# Side-chain replacements in a minibinder against FliS

The target was the bacterial flagellar secretion chaperone FliS.

Target sequence: MATDTRARQYNHTSVHTADRGKLLLMVYDVAIGSLLDAQKSMNDKDFQQKGQHMDRALRAIAELRKSLDMEKGQEIARSLERLYEFMMHRMTEANFNNQADHLDVVVNILQDLRETWGQVVQQHASESPEQTAVAAPRAGFLA

Starting binder: MISEEEALELAERAVRKIKKVIKKAKKAGDPDALLEFIDQVLKLGPDDDDEDSGASSMDRFLRRVLGED

Predicted starting complex, target first:
């Protein structure tokens, strides 16, 4: 009596949730990588590339800030919002003044957060059953 | 605007709280708790009934950065 129609529901839900965590990590990676590239460009005095890397980093952090659910009001969301605001402000100052070392604190905080969210994503994947697409094999239907 | 010292302390506290949720979920063997935590803190999906895109702003941003439409 088994496990037939409900699998379709579970697959839909699991796929969407897993993708959300991976998207979050990818945005963190863009932010961190762009900041590291911006620091290198500042040190190389390649200010055109520096501007491009900083713009990408700022947009990535803006996406992170926009993603917060402030209405469900937990302290974590409020803390992350204040952190992202600090980061954007420090990045804007460092960009204007070409202060590559002033970005170190932003990179370090982002790396800590990325590692921590990575543990959330990794723990969820290891605790969830494998989600193979249960494409209806012909035999399973008729048997 | 918070200072650098305040930011470092705030980051440490945020990391600690997230790790506490992970530890609780691991001990309970409850991956649904981790899903609920993510959905509680973050709005990452097409929750706005924007059927046309179906994608979040974050997904569109990543496609642009990675060179895909």
């Amino acid at each position: 009596m088994a496990t037939d129609t409900r699998a379709r529901q579970y697959n839909h839900t699991s796929v969407h949730t897993a993708d959300r965590g991976k998207l979050l990590l990818m945005v963190y990676d863009v932010a961190i990588g762009s900041l590291l590239d911006a620091q290198k460009s500042m040190n190389d005095k390649d200010f055109q590339q520096k501007g491009q890397h900083m713009d990408r980093a700022l947009r990535a952090i803006a996406e992170l800030r926009k993603s917060l659910d402030m209405e469900k009001g937990q302290e974590i969301a409020r803390s992350l919002e204040r952190l992202y605001e600090f980061m954007m402000h420090r990045m804007t100052e460092a960009n204007f003044n070409n202060q590559a070392d002033h970005l170190d604190v932003v990179v370090n905080i982002l790396q800590d957060l990325r590692e921590t969210w990575g543990q959330v994503v990794q723990q969820h994947a290891s605790e969830s059953p494998e989600q193979t697409a249960v494409a209806a094999p012909r035999a399973g239907f008729l048997a | 605007m918070i200072s650098e010292e305040e930011a470092l302390e705030l980051a440490e506290r945020a990391v600690r709280k997230i790790k506490k949720v992970i530890k609780k979920a691991k001990k309970a063997g409850d991956p649904d708790a981790l899903l609920e935590f993510i959905d509680q803190v973050l709005k990452l999906g097409p929750d706005d009934d924007d059927e046309d895109s179906g994608a979040s702003s974050m997904d569109r941003f990543l496609r642009r950065v990675l060179g895909e439409d």

All structures and binding effects described here were predicted by computation, and none was measured.

## Helix 3 and the rim of the interface

Step 1 made K17F+G45I+D59R in the binder. K17, on helix 1, had formed a salt bridge with target E75 and touched I76, while loop residue G45 and helix 3 residue D59 had only grazed target R20 and L23, respectively. Predicted binding improved, and this became the working design. F17 kept the I76 contact, and I45 remained marginal. R59 lay against target V15 and L23 and hydrogen-bonded to the backbone of V15 and A18. Arginine's reach and hydrogen-bond donors offered a plausible explanation, though that replacement was never tested alone.

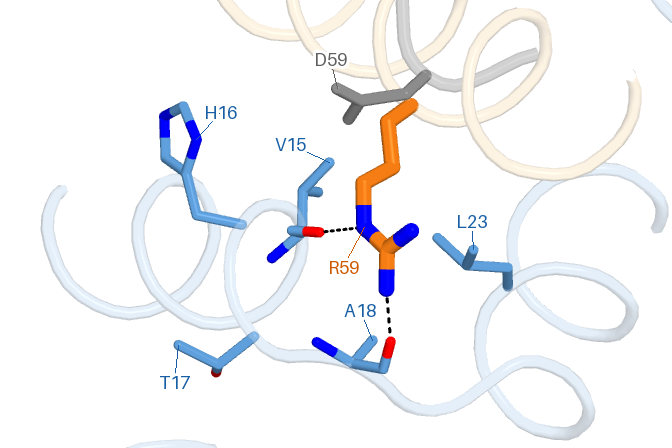
D59R, with the old side chain gray, the new one orange, and target residues including V15, A18 and L23 blue. Dashes in these pictures mark polar contacts in a single prediction; the text goes by what most predictions agree on, which may be fewer bonds.

Step 2 introduced G54P at the start of helix 3, where glycine had made no lasting contact. It improved predicted binding and was carried forward. The proline ring rested against target K66 and S67, and binder M58 gained a backbone hydrogen bond to target E63. Proline suits a helix's first turn, so it may have added both rigidity and contact surface.

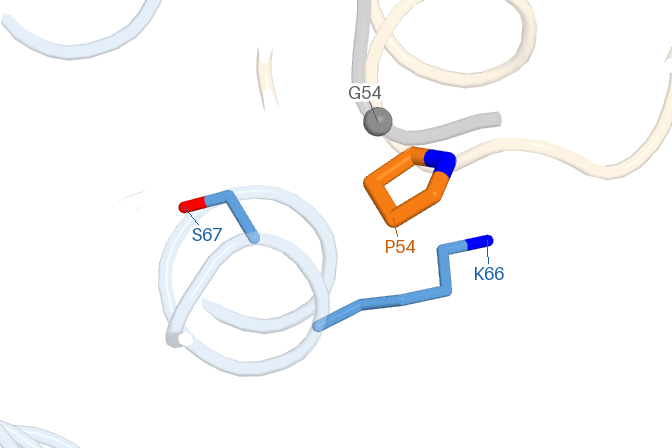
G54P beside target K66 and S67.

## Helix 1, the long loop and their neighbors

Step 3 combined I22V+L42F+D47E. I22 had touched target Q119, V120 and Q123, L42 had met target L24, S67 and L68, and D47 had no regular partner. Predicted binding was essentially unchanged, so the working design stood. V22 lost Q123, F42 added target W117, and E47 stayed free.

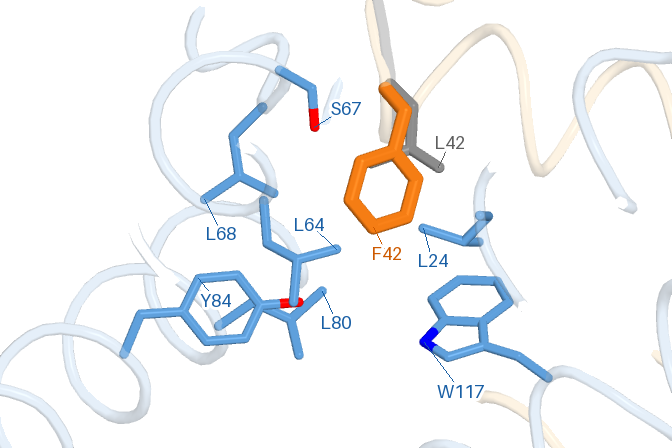
L42F among target L24, S67, L68 and W117.

In step 4, A14V+F17K+L66E, the old F17 had leaned on target I76, while A14 had skimmed that residue and L66 had brushed target V15 and M26. The set left predicted binding about level and was dropped. V14 reached target L80, K17 recovered its salt bridge to E75, and E66 stayed peripheral. An aromatic ring at position 17 seemed dispensable.

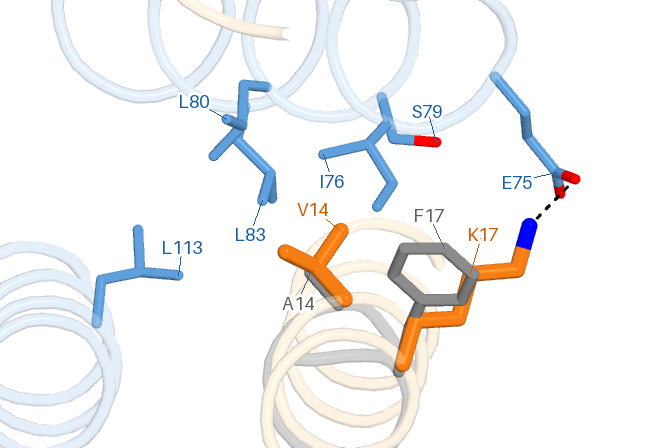
A14V and F17K near target E75, I76 and L80.

Step 5 isolated D47E, at a loop position without a steady target partner. Predicted binding hardly moved, and aspartate stayed. Glutamate found no partner either, presumably because one extra methylene still left it out of reach.

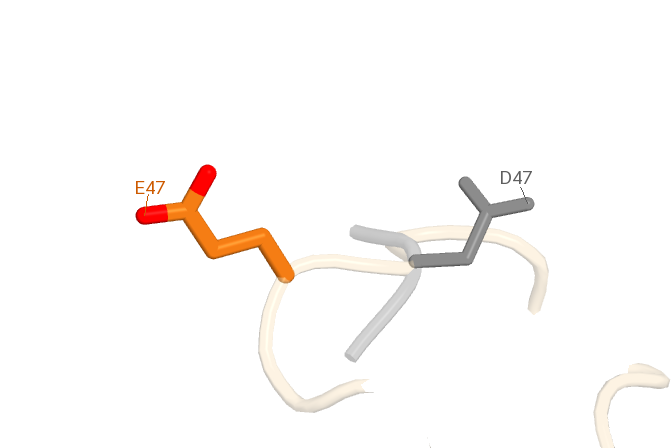
D47E, with the old binder overlaid on the new pose.

Step 6, M58A, trimmed a helix 3 residue that had contacted target L23, V27 and E63. There was no appreciable change in predicted binding, and methionine was retained. Alanine preserved the L23 contact and the backbone hydrogen bond to E63, suggesting that the long side chain contributed little.

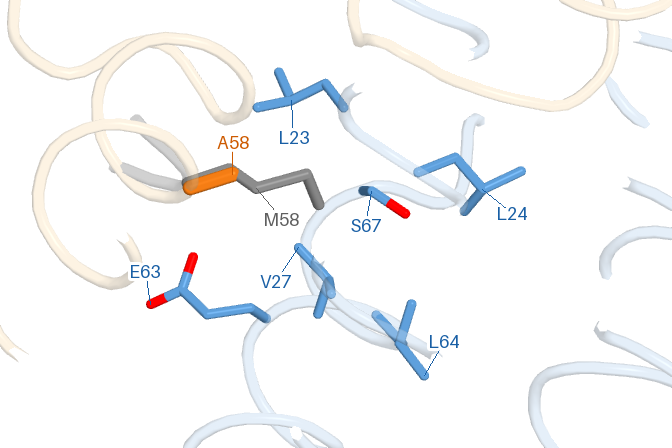
M58A facing target L23, V27 and E63.

Step 7 placed A11K on helix 1, where alanine had sat against target L83 and I109. Predicted binding remained much the same, and lysine was not adopted. It kept both contacts and formed a salt bridge with target D112. That gain may have been offset, since binder E12 now lay near the like-charged D112 and binder V15 lost target D112 and T116.

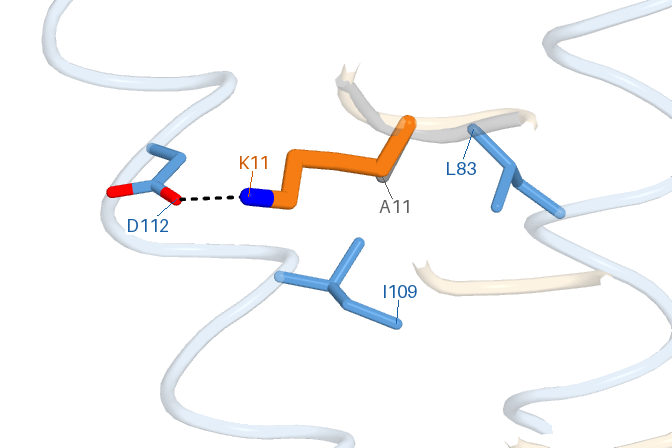
A11K with target L83, I109 and D112.

Step 8 tested L42F alone, replacing the loop leucine beside target L24, S67 and L68. With predicted binding effectively unchanged, leucine stayed. The ring added target L80 and W117, but binder Q40 lost its hydrogen bond to target K72, perhaps cancelling the benefit.

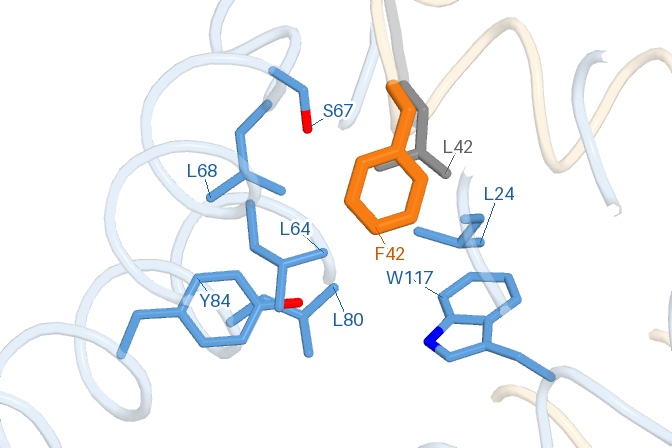
L42F with target L24, L68, L80 and W117.

Step 9 was F17K+I38L+I45G, at residues then touching target I76, V120 and R20, respectively. Predicted binding held about steady, and none was kept. K17 still met I76, L38 on helix 2 traded V120 for target R20 and W117, and G45 scarcely reached R20. Undoing two of the first step's replacements at no evident cost pointed toward R59 as the useful one, although I38L clouded the comparison.

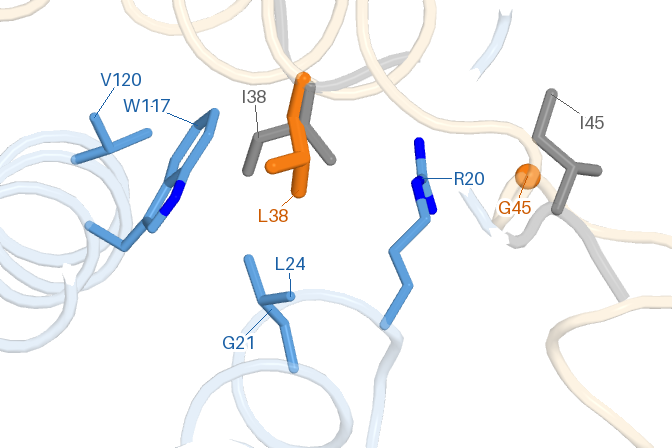
I38L and I45G near target R20, W117 and V120.

Step 10 took I22V by itself, shortening the helix 1 residue against target Q119, V120 and Q123. This made little difference to predicted binding and was set aside. Valine held Q119 and V120, so the reach to Q123 appeared unnecessary.

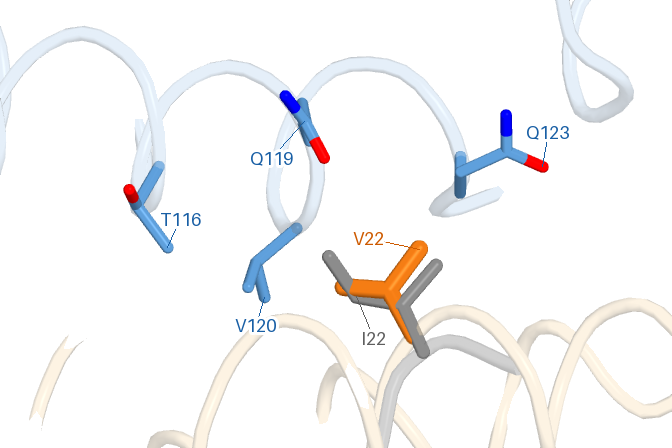
I22V beside target Q119, V120 and Q123.

Step 11, L66M, altered a helix 3 residue only loosely associated with target V15 and M26. Predicted binding was again about unchanged, and leucine remained. Methionine merely brushed M26, as might be expected at the interface's edge.

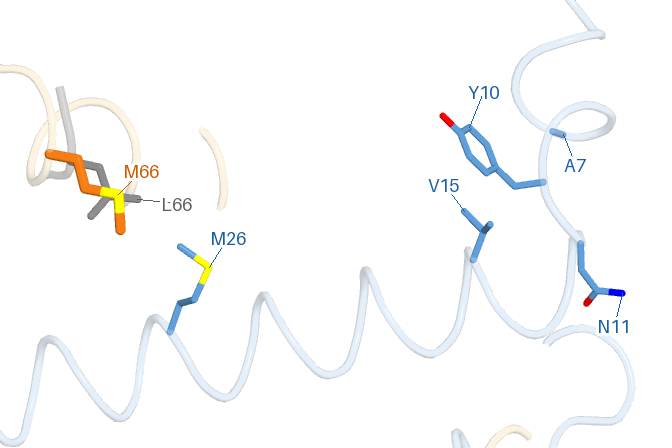
L66M near target V15 and M26.

Step 12 made L10T on helix 1, where leucine had nestled among target S79, R82 and L83. Predicted binding was sharply reduced, and the replacement was rejected. Threonine held no stable contact, the binder shifted, and its M1 and I2 lost contacts with target E85, R82 and F86. Shorter, more polar and less favorable in a helix, threonine probably could not reproduce leucine's hydrophobic anchoring.

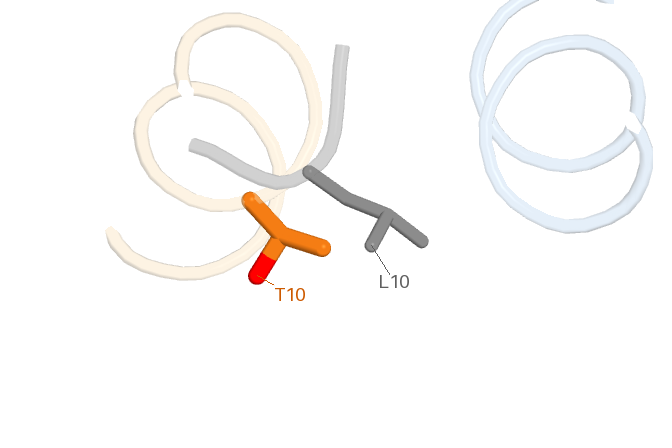
L10T, with the old binder superimposed on the new pose.

## The end of helix 2

Step 13 reversed a charge with K43D. This loop lysine had touched target D69 and shared a backbone-to-backbone hydrogen bond with target S67. Predicted binding showed no real change, and lysine was kept. Aspartate maintained both interactions despite the nearby negative charge of D69, suggesting that the backbone mattered more than the side chain.

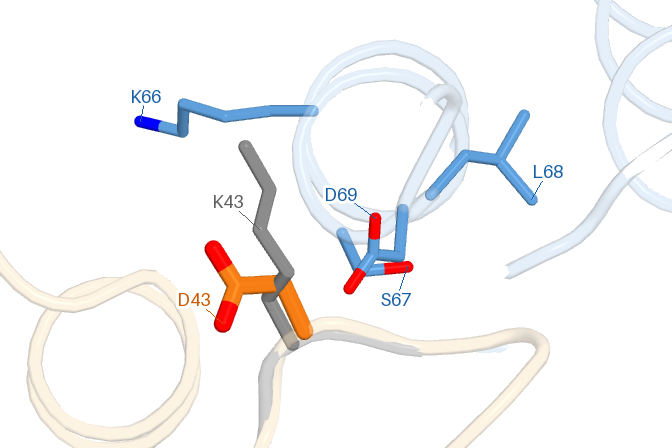
K43D alongside target S67 and D69.

Step 14 brought E4D+Q40E+L42Y. E4 had contacted target F86 and V105 and paired with R90, Q40 had hydrogen-bonded to the backbone of target K72 and G73, and L42 had adjoined target L24, S67 and L68. A large reduction in predicted binding ruled the set out. In a shifted pose, D4 kept F86 and R90, E40 disengaged, and Y42 lay against target R20. Since phenylalanine had been tolerated at position 42, burying tyrosine's hydroxyl may have been costly, but either acidic replacement could also have been responsible.

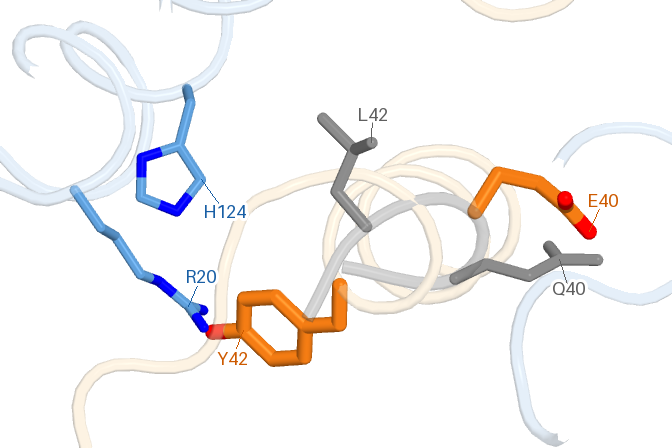
L42Y and Q40E with target R20 and H124, the old binder overlaid on the new pose.

## The helical faces and the N-terminus

Step 15 tried A7L+A55V+F61Y. Binder A7 had faced target F86, A55 had grazed target L23, and F61 had sat among target V30, R59, A60 and E63. Predicted binding was greatly reduced, and the variant was discarded. It could not be placed reliably on FliS, leaving crowding by the larger side chains only a guess.

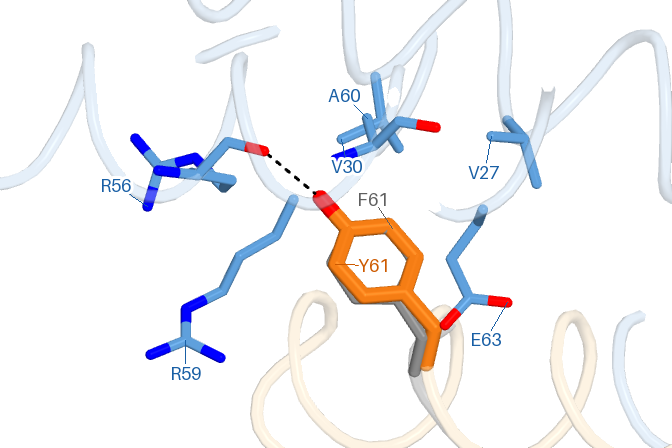
F61Y with target V30, R59, A60 and E63.

Step 16 was I18R+L44V+L66F. I18 had lain against target I76, T116 and W117, L44 had met target R20 and S67, and L66 had skimmed target V15 and M26. These replacements severely reduced predicted binding and were not kept. No trustworthy pose emerged to explain why, although putting a charge into position 18's largely hydrophobic surroundings was a reasonable suspect.

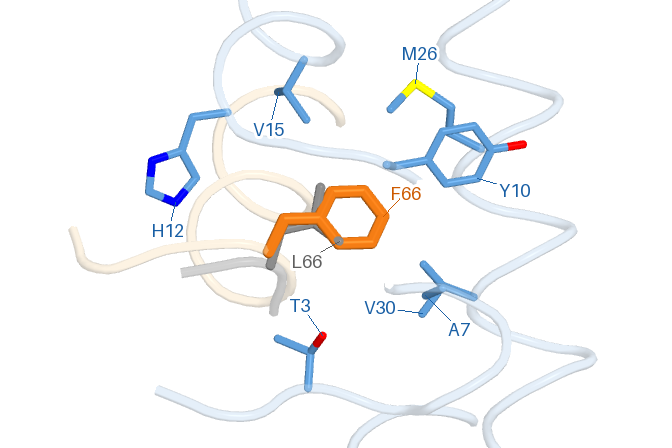
L66F near target Y10, V15 and M26.

Step 17, I2W, enlarged an N-terminal residue touching target R82 and F86. Predicted binding was reduced, so isoleucine stayed. Tryptophan held only F86, while binder M1 lost target E85 and binder E4 lost F86. The bulky indole likely disturbed its neighbors' fit.

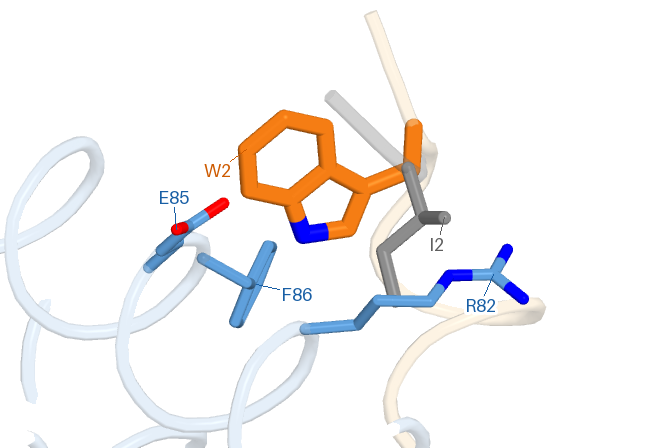
I2W beside target R82, E85 and F86.

Step 18 made R63E on helix 3, where arginine had rested against target V15 and H16. Predicted binding was practically unchanged, and the working design stood. Glutamate kept V15 and hydrogen-bonded to H16, so either charge seemed acceptable.

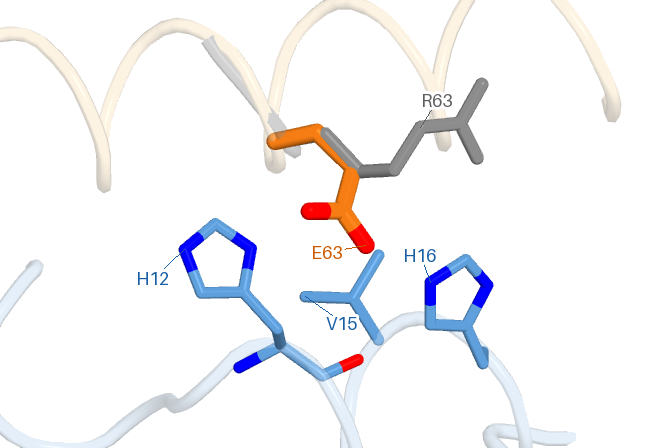
R63E near target H12, V15 and H16.

Step 19 combined A7L+L34F+K43Q. Binder A7 had touched target F86, L34 on helix 2 had met target V120, Q123 and H124, and K43 had engaged target S67 and D69. Predicted binding was strongly reduced, and the set was rejected. L7 added target V105 and I109, F34 lost H124, and Q43 gained a hydrogen bond to the backbone of target L68. Binder M1, I2 and E4 each lost a contact. Both variants carrying A7L fared poorly, hinting that leucine displaced the N-terminus, but neither isolated it.

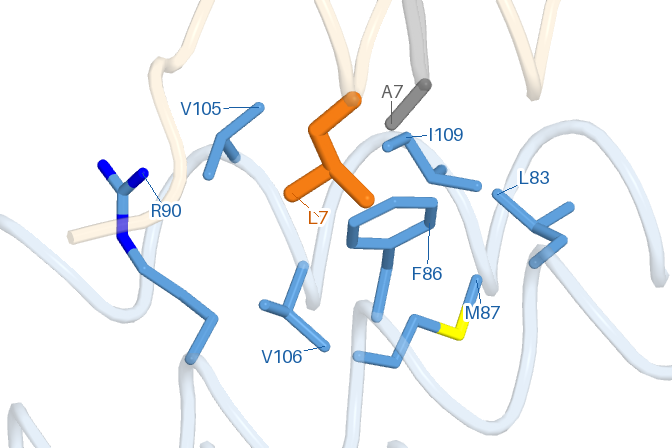
A7L among target F86, V105 and I109.

## The interface as a whole

The best design overall came from step 2 and carried K17F+G45I+G54P+D59R, with a confidently modelled interface and improved predicted binding over the start.

Final binder: MISEEEALELAERAVRFIKKVIKKAKKAGDPDALLEFIDQVLKLIPDDDDEDSPASSMRRFLRRVLGED

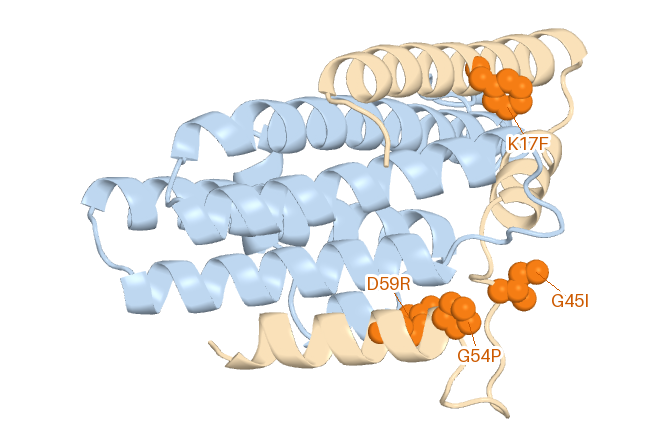
The final complex, with FliS pale blue, the binder pale orange, and side chains differing from the start as orange spheres.

The predictions favored a hydrophobic face on binder helix 1, most clearly leucine at position 10 against target S79, R82 and L83, and isoleucine at nearby position 2 beside target F86. Binder I18, L34, L42, F61 and L62 supplied further nonpolar contacts, while Q40, V41 and K43 bonded to the target backbone. On helix 3, the predictions favored proline at 54 and, less certainly, arginine at 59 reaching the backbone of target V15 and A18.

They disfavored a small polar residue at binder position 10 and a bulky aromatic at 2. Extra bulk at 7, charge at 18 and tyrosine at 42 or 61 were suspect only from combined replacements. Positions 11, 22, 43, 47, 58, 63 and 66 tolerated the single replacements tried, and an added salt bridge or aromatic contact did not by itself ensure better predicted binding.